Mutating an antibody Fv against a Xanthomonadaceae protein

The target was a nucleotidyltransferase domain-containing protein from Xanthomonadaceae, possibly a single domain of it: MNALNVLALPQVLMRLEQVRVSLEGARTYLFGSITTGRRPAGDLDVLVVCADDVDSDRARKIMSSVCADYPVHLMIMTFAEEAELEFIAGVNAIEVDGRNA

The site was a largely helical patch rich in acidic residues. The starting binder was an antibody Fv of 226 residues: VH: EVQLVESGGGLVQPGGSLRLSCAASEITISNKALRWVRQAPGKGLEWVSDIYREDNSMYADSVKGRFSISRDNSKNTMYLQMSDLRAEDTAVYYCARVGRLSPSGKDVWGQGTTVTVSS VL: DIQMTQSPASLSASVGDRVTISCQASQDIRDKLNWYQHKPGRAPKLLIFDASNLKTGVPSRFSGSGSGTHFTLTISSLQPEDIATYYCLQRYRIPWTFGGGTKVEIK

Predicted structure:
């Protein structure tokens, strides 16, 4: 058992919940090995999707404390960029606040 | 060929309501981002509203609270429900696909439908 | 809101002329600016995205440049089919805002 992966996920989810209010209008997802049913072996992949680039800059600042405390690989994009890339569908991302991906 | 076709425009009195439709063909819109843009007579283009996946929507301040964007995936159609219409809402309304950020991504706009708000 | 100021509002040029259209943003928008062509009775058409990237199928006589607050659209050799109104759009901050347009005519 990778103890870091088992212990870190609940703590990261709690921190994501704590910052969610500050991430106004953004939507947050998990992807990568956590979404394939395999236990994570390294960084946890987190996607934050924002309304515009100003909100992306703000989200990066807010998430910097989460990334400093936990092994998180952070991706941030706008809704327009996600729509062009179809990223959420392509990686089977799961929304962390209970909304379907 | 991928197409978007607007309909539902017409003459309406101030304070009235109207629903515009944007029917898509040769593209499934369920996870695509779509947009309404309008052009008032003698004026430039103005962004109105976007809809993104899972029906996440955004509005210009000038229409917020009066207009509602939505889609029906079973009909492959986006809608703009307009309420409390005002003279300044008179325009040609275009629907378009959002997120054309690559050279090869298809840029798709409809031909427009005209809304006239007049007593 | 980010204000987008286009200049000139209209211009008249001969076939073969080099035409330059300017778009000024009220604040730094990085490269998040698109150029559209709009002909009467037709849908708008995206020419250039993110300041300088030409869409496939758009003639190579069209080019875009700039970053920050000042952007240009250039038509290196104006053709009769280029008669249209040209708009910039910023996609840096909601609400998305267009410039006022530049009407291009042939002399």

All structures and changes in binding came from computation, and none was measured. H: and L: mark the binder's heavy and light chains, and unprefixed residues belong to the target. Numbering is sequential along each chain and follows no antibody scheme.

In the starting model, CDR-H2 lay against Phe79, CDR-H3 reached Glu81, Glu84 and Glu86, and CDR-L3 ran along Ala51 to Val54. CDR-L1 added salt bridges to Asp57 and Glu81. This Fv was the first working design.

Variant 1. The short version for H:p.Ala33Glu, H:p.Arg53Ala and L:p.Tyr92Arg: much worse predicted binding. H:Ala33 had grazed Ala83, H:Arg53 had paired with Glu82 and rested on Ile88, and L:Tyr92 had covered Asp53 and Val54. The variant could not be placed reliably. Removing a salt bridge and adding a carboxylate near an acidic surface were plausible costs, but neither was tested alone.

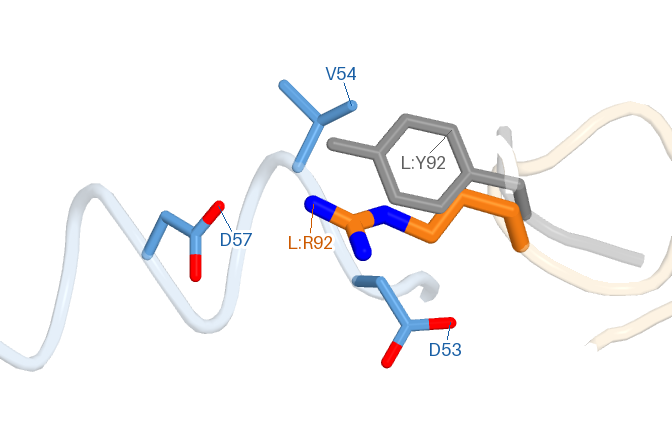
L:p.Tyr92Arg on the earlier design's pose near Asp53, Val54 and Asp57, with the old side chain gray, the new one orange and target residues blue. Dashes in these pictures mark polar contacts in a single prediction; a bond that most other predictions lack is treated as absent in the text.

Variant 2. H:p.Tyr52Phe, H:p.Glu54Gly and L:p.Arg93Lys produced tighter predicted binding than the working design. H:Phe52 kept the contact with Phe79 and added Ala80, while L:Lys93 lay on Val54 as arginine had. H:Gly54 gave up a salt bridge to Arg27 but also removed a negative charge near Glu95. That relief may have outweighed the loss, although no mutation could be credited individually. This became the working design.

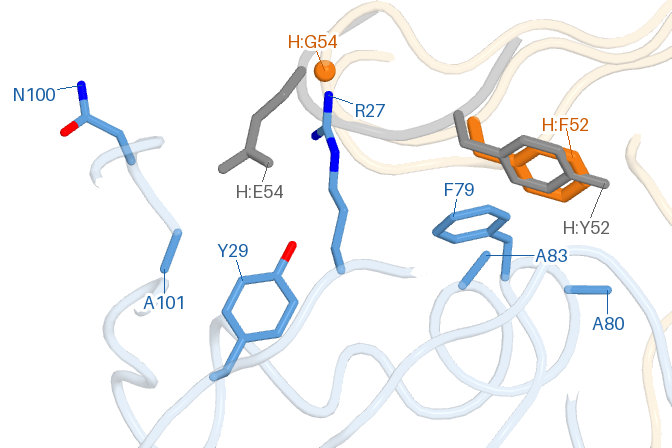
H:p.Tyr52Phe and H:p.Glu54Gly, with Arg27, Phe79 and Ala80 among the target residues drawn.

Variant 3. With H:p.Ala33Pro, H:p.Gly99Tyr and H:p.Arg100His, binding was expected to decrease relative to the working design. H:Pro33 sat more firmly on Ala83, but the large H:Tyr99 only brushed Ala80 and Glu84. H:His100 lost the arginine's packing and salt bridge with Glu84, suggesting that a shorter, mostly neutral side chain suited this acid less well.

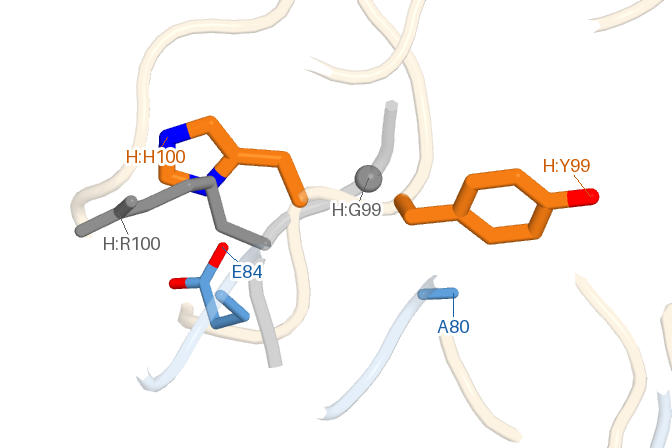
H:p.Gly99Tyr and H:p.Arg100His beside Ala80 and Glu84.

Variant 4. With H:p.Phe52Val, H:p.Asn56Gln and H:p.Gly99Asn, the modelled interaction suffered. H:Gln56 preserved the hydrogen bond to Arg27, and H:Asn99 remained marginal to Glu84. The smaller H:Val52 no longer reached Ala80, and H:Met58 came off Phe79. Thinner coverage of this hydrophobic patch was a plausible cause, despite new packing between H:Arg53 and Glu82.

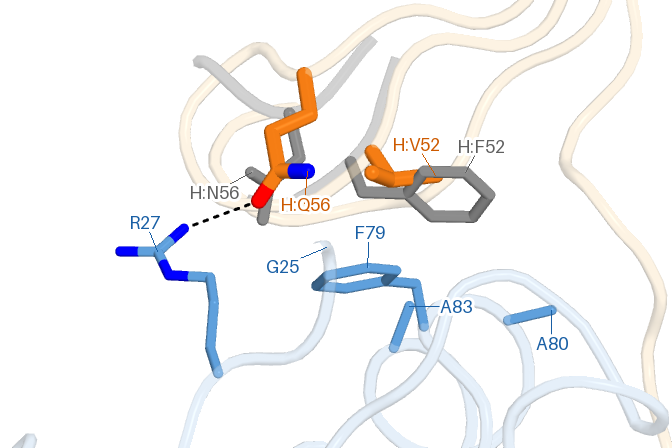
H:p.Asn56Gln and H:p.Phe52Val near Arg27, Phe79 and Ala80.

Variant 5. Following H:p.Val98Ile alone, predicted binding was greatly reduced. H:Val98 had made only glancing contact with Ala80, and the variant gave no dependable pose. The contacts did not explain so large an effect from one added carbon; the position may have had little spare room.

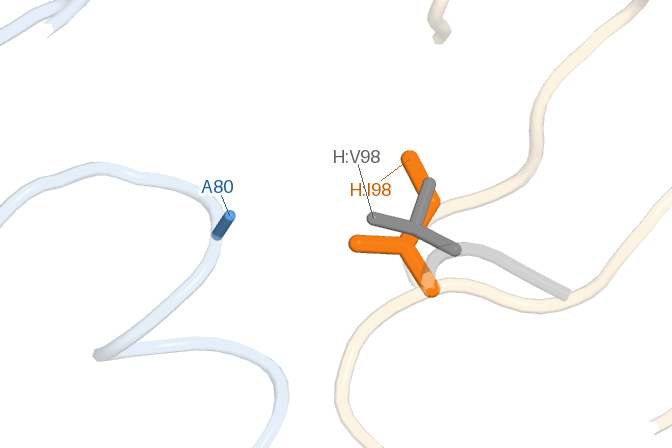
H:p.Val98Ile laid onto the earlier design's pose beside Ala80.

Variant 6. The variant carrying H:p.Phe52Tyr, H:p.Met58Phe and H:p.Leu101Thr outperformed the working design in computed binding. The restored H:Tyr52 still covered Phe79 and Ala80, and H:Phe58 took over the methionine's contacts with Ala51 and Phe79. H:Thr101 exchanged packing on Glu81 for a backbone hydrogen bond to Glu84. A rigid ring on the hydrophobic patch and a small polar residue among the acids could both have helped. All three mutations were carried forward.

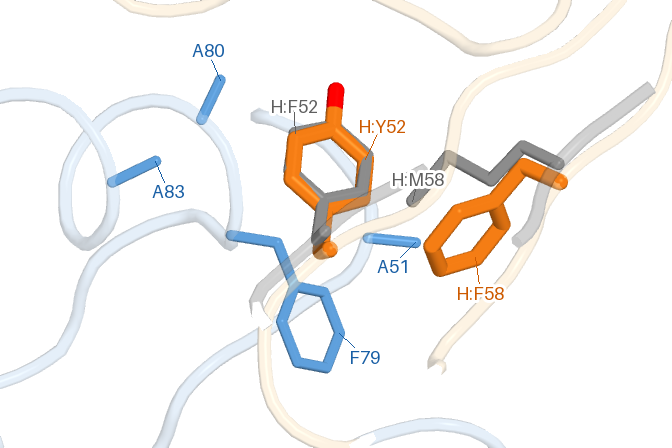
H:p.Phe52Tyr and H:p.Met58Phe with Ala51, Phe79, Ala80 and Ala83.

Variant 7. In short, H:p.Gly99Pro gave better predicted binding. Neither glycine nor proline touched the target consistently, so direct contacts did not account for the gain. Proline restricts the backbone and may have held CDR-H3 in a shape suited to binding, which the earlier tyrosine and asparagine would not have enforced. The mutation joined the working design.

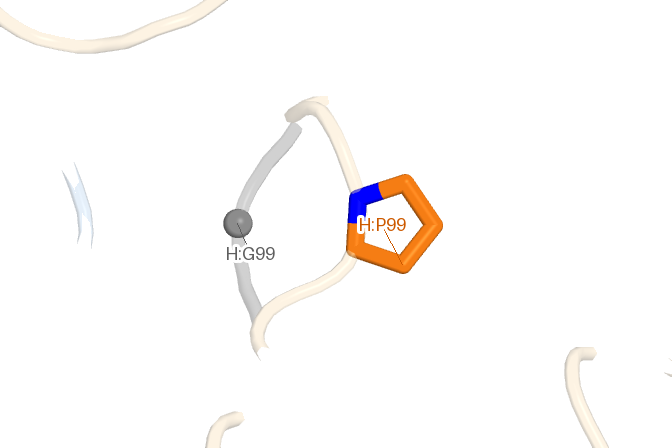
H:p.Gly99Pro with the old binder laid onto the new pose and no target residue close enough to draw.

Variant 8. H:p.Ala33Thr, H:p.Gly54Trp and H:p.Asn56Ala produced far looser modelled binding than the working design. H:Thr33 only skimmed Phe79 and Ala83. H:Trp54 spread over Arg27, Val49, Phe79, Glu82 and Ile88, whereas H:Ala56 lost the hydrogen bond to Arg27 and the packing on Arg27 and Phe79. The missing asparagine, the bulky indole or both may have been responsible. Broad new contact did not ensure a better design.

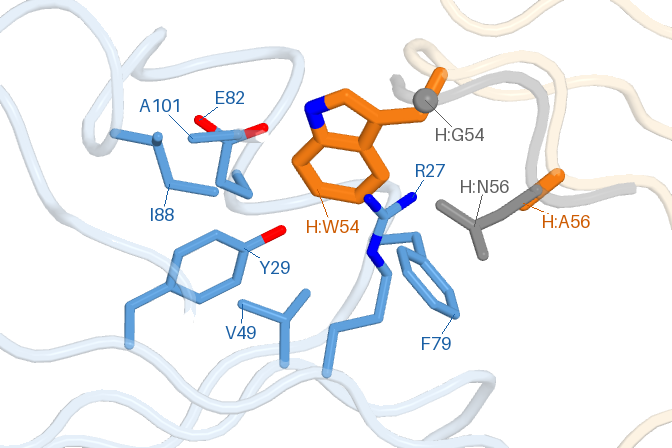
H:p.Gly54Trp and H:p.Asn56Ala near Arg27, Val49, Phe79, Glu82 and Ile88.

Variant 9. Once H:p.Arg100Glu, L:p.Tyr92Leu and L:p.Trp96Phe were introduced, binding was expected to fall below that of the working design. H:Glu100 still lay against Glu84 but now brought like charges together. L:Leu92 retained the tyrosine's contacts, while the smaller L:Phe96 lost hold of Asp52. Repulsion and lost packing seemed the likeliest costs, even though H:Lys32 gained a salt bridge to Glu86.

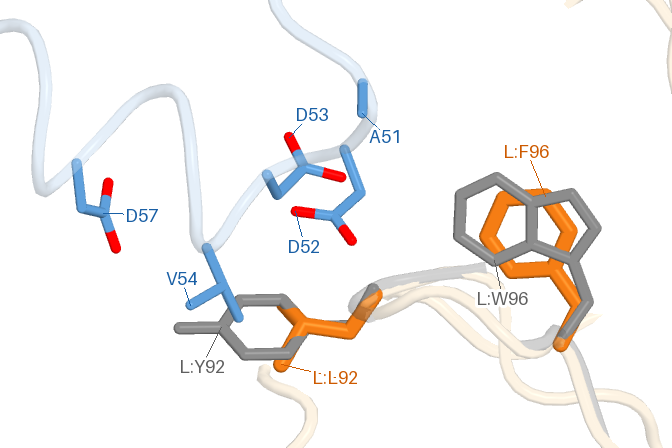
L:p.Tyr92Leu and L:p.Trp96Phe alongside Ala51 to Val54 and Asp57.

Variant 10. With H:p.Thr101Leu, L:p.Lys93Arg and L:p.Ile94Asp, the predicted interaction suffered badly. No reliable pose emerged. H:Thr101 had hydrogen-bonded to Glu84, L:Lys93 had rested on Val54, and L:Ile94 had covered Ala51 while making a backbone hydrogen bond to Asp52. The first two mutations restored starting residues, so suspicion fell mainly on L:Asp94, a negative charge placed near Asp52, though it was not isolated.

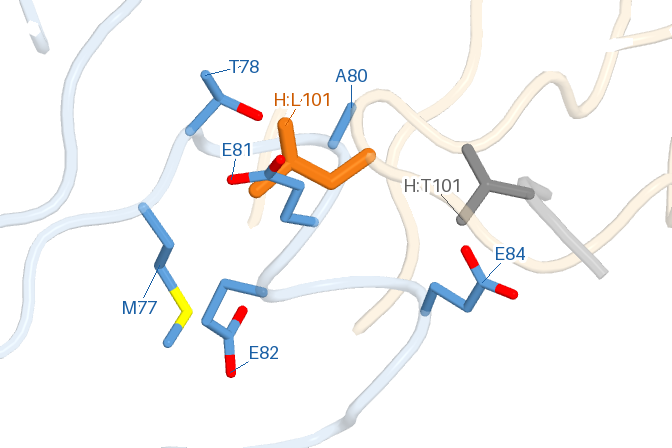
H:p.Thr101Leu on the earlier design's pose near Ala80, Glu81, Glu82 and Glu84.

Variant 11. Following H:p.Arg53Met, H:p.Val98Asn and L:p.Arg91Lys, computed binding was reduced. H:Met53 stayed on Ile88, L:Lys91 grazed Asp53 as before, and H:Asn98 lost a faint contact with Ala80. These small differences explained little. Losing a positive charge near the acidic site, or making H:Val98 polar, may have mattered.

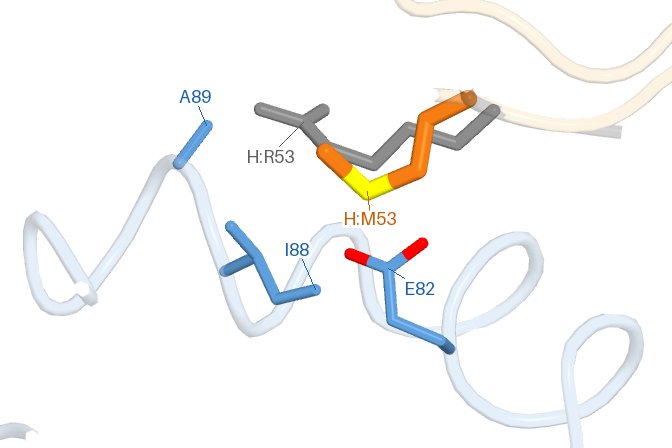
H:p.Arg53Met beside Glu82, Ile88 and Ala89.

Variant 12. The combination of H:p.Arg53Asn, H:p.Phe58Trp and H:p.Val98Ile greatly underperformed the working design in predicted binding. H:Arg53 had leaned on Ile88 and H:Phe58 on Ala51 and Phe79, but the new complex was too uncertain to read. H:p.Val98Ile had been very damaging alone in variant 5 and may have sufficed here, so the other two mutations could not be judged.

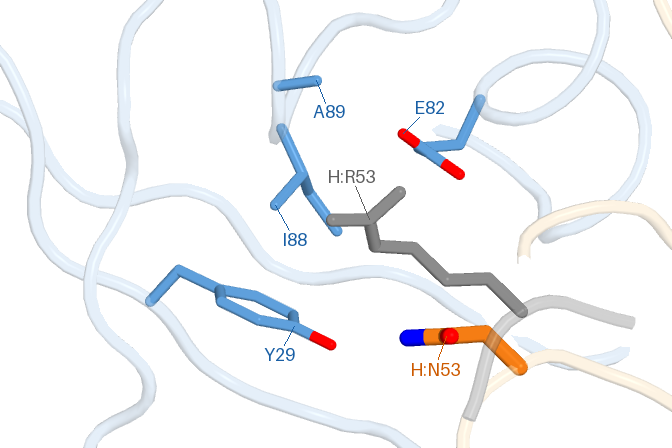
H:p.Arg53Asn on the earlier design's pose with Tyr29, Glu82, Ile88 and Ala89.

Variant 13. The short version for H:p.Tyr52Leu, L:p.Lys32Arg and L:p.Tyr92Leu: much worse predicted binding. H:Tyr52 had covered Phe79 and Ala80, and L:Lys32 had by then formed a salt bridge with Asp53. The new contacts could not be established. Since L:Leu92 had preserved its contacts in variant 9, losing the ring of H:Tyr52 or fitting a larger cation against Asp53 seemed the likelier cause.

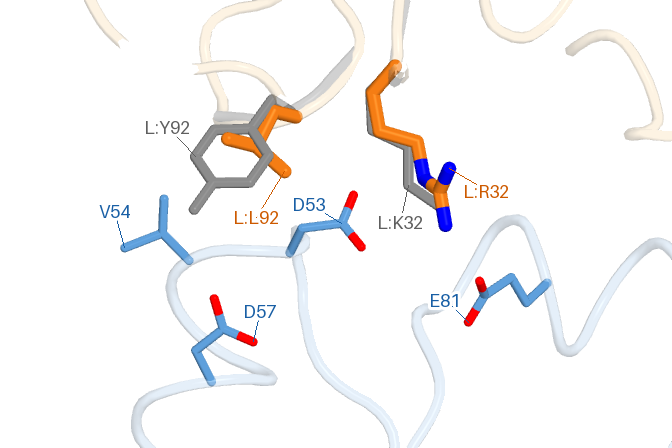
L:p.Tyr92Leu and L:p.Lys32Arg on the earlier design's pose with Asp53, Val54, Asp57 and Glu81.

Variant 14. L:p.Arg30Leu, L:p.Tyr92Ile and L:p.Trp96Asp produced far looser computed binding than the working design. L:Leu30 lost the salt bridge to Asp57, L:Ile92 kept its backbone bond to Asp53 but left Val54, and L:Asp96 lost contact with Asp52. The pose shifted, and the salt bridge from L:Lys32 to Asp53 also broke. A more negative light chain probably matched this run of aspartates poorly.

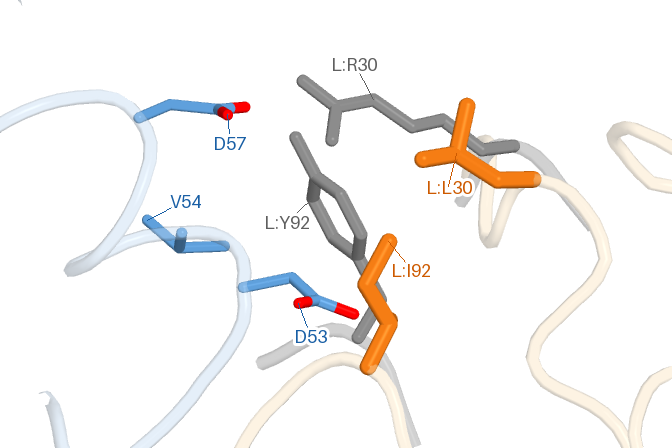
L:p.Tyr92Ile and L:p.Arg30Leu beside Asp53, Val54 and Asp57.

Variant 15. With H:p.Ser102Pro alone, binding was expected to decrease. H:Ser102 had hydrogen-bonded to Glu84 through both backbone and side chain, whereas proline made no lasting contact. Proline has neither a backbone NH nor a hydroxyl, which probably explained the loss. Unlike H:Pro99, it replaced a residue that bonded directly to the target.

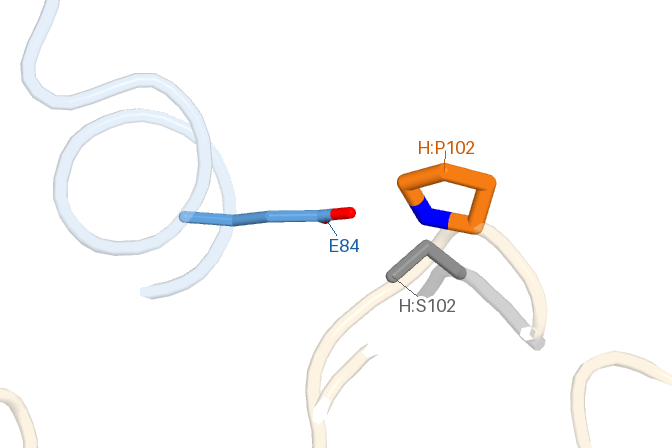
H:p.Ser102Pro beside Glu84.

Variant 16. With H:p.Tyr52Met, H:p.Thr101Val and L:p.Lys93Ser, the modelled interaction suffered severely. The binder's placement was uncertain. The mutations removed a ring from Phe79 and Ala80, a hydroxyl that had bonded to Glu84, and a long side chain from Val54. Any of these losses could have contributed.

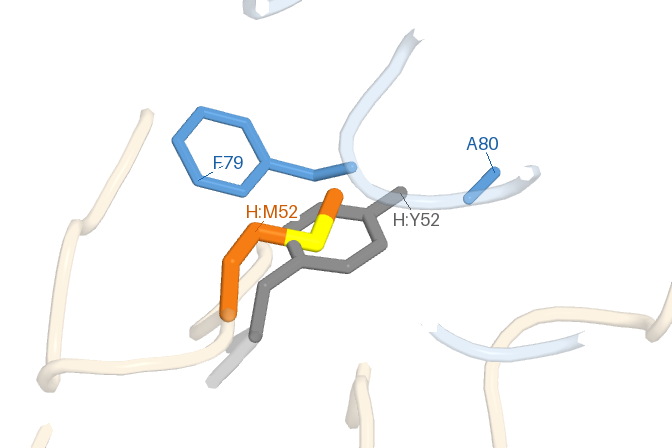
H:p.Tyr52Met on the earlier design's pose beside Phe79 and Ala80.

The best design overall was variant 7, predicted to bind far better than the start. It carried H:p.Glu54Gly, H:p.Met58Phe, H:p.Gly99Pro, H:p.Leu101Thr and L:p.Arg93Lys, with H:Tyr52 restored.

Final sequence: VH: EVQLVESGGGLVQPGGSLRLSCAASEITISNKALRWVRQAPGKGLEWVSDIYRGDNSFYADSVKGRFSISRDNSKNTMYLQMSDLRAEDTAVYYCARVPRTSPSGKDVWGQGTTVTVSS VL: DIQMTQSPASLSASVGDRVTISCQASQDIRDKLNWYQHKPGRAPKLLIFDASNLKTGVPSRFSGSGSGTHFTLTISSLQPEDIATYYCLQRYKIPWTFGGGTKVEIK

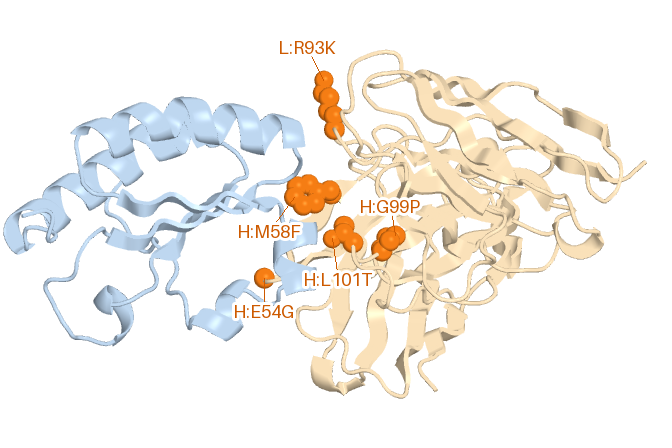
The whole final complex, with the target pale blue, the binder pale orange and side chains that differ from the start as orange spheres.

For this target, the predictions favored aromatic residues around Phe79, namely tyrosine or phenylalanine at H:52 together with H:Phe58. Beside them, H:Asn56 bonded to Arg27, H:Arg53 lay on Ile88 and H:Gly54 stayed small and uncharged. At Glu84 they favored the hydrogen-bond donors H:Thr101 and H:Ser102 next to H:Arg100, with H:Val98 and H:Pro99 probably shaping the loop. In the light chain, positive L:Arg30 and L:Lys32 met Asp57 and Asp53, while L:Tyr92, L:Lys93, L:Ile94 and L:Trp96 supplied large side chains along Ala51 to Val54.

The predictions disfavored new acidic residues facing the site, nonaromatic residues at H:52, isoleucine at H:98 and proline at H:102. Only H:p.Val98Ile, H:p.Gly99Pro and H:p.Ser102Pro were tested singly, so the other preferences were less certain.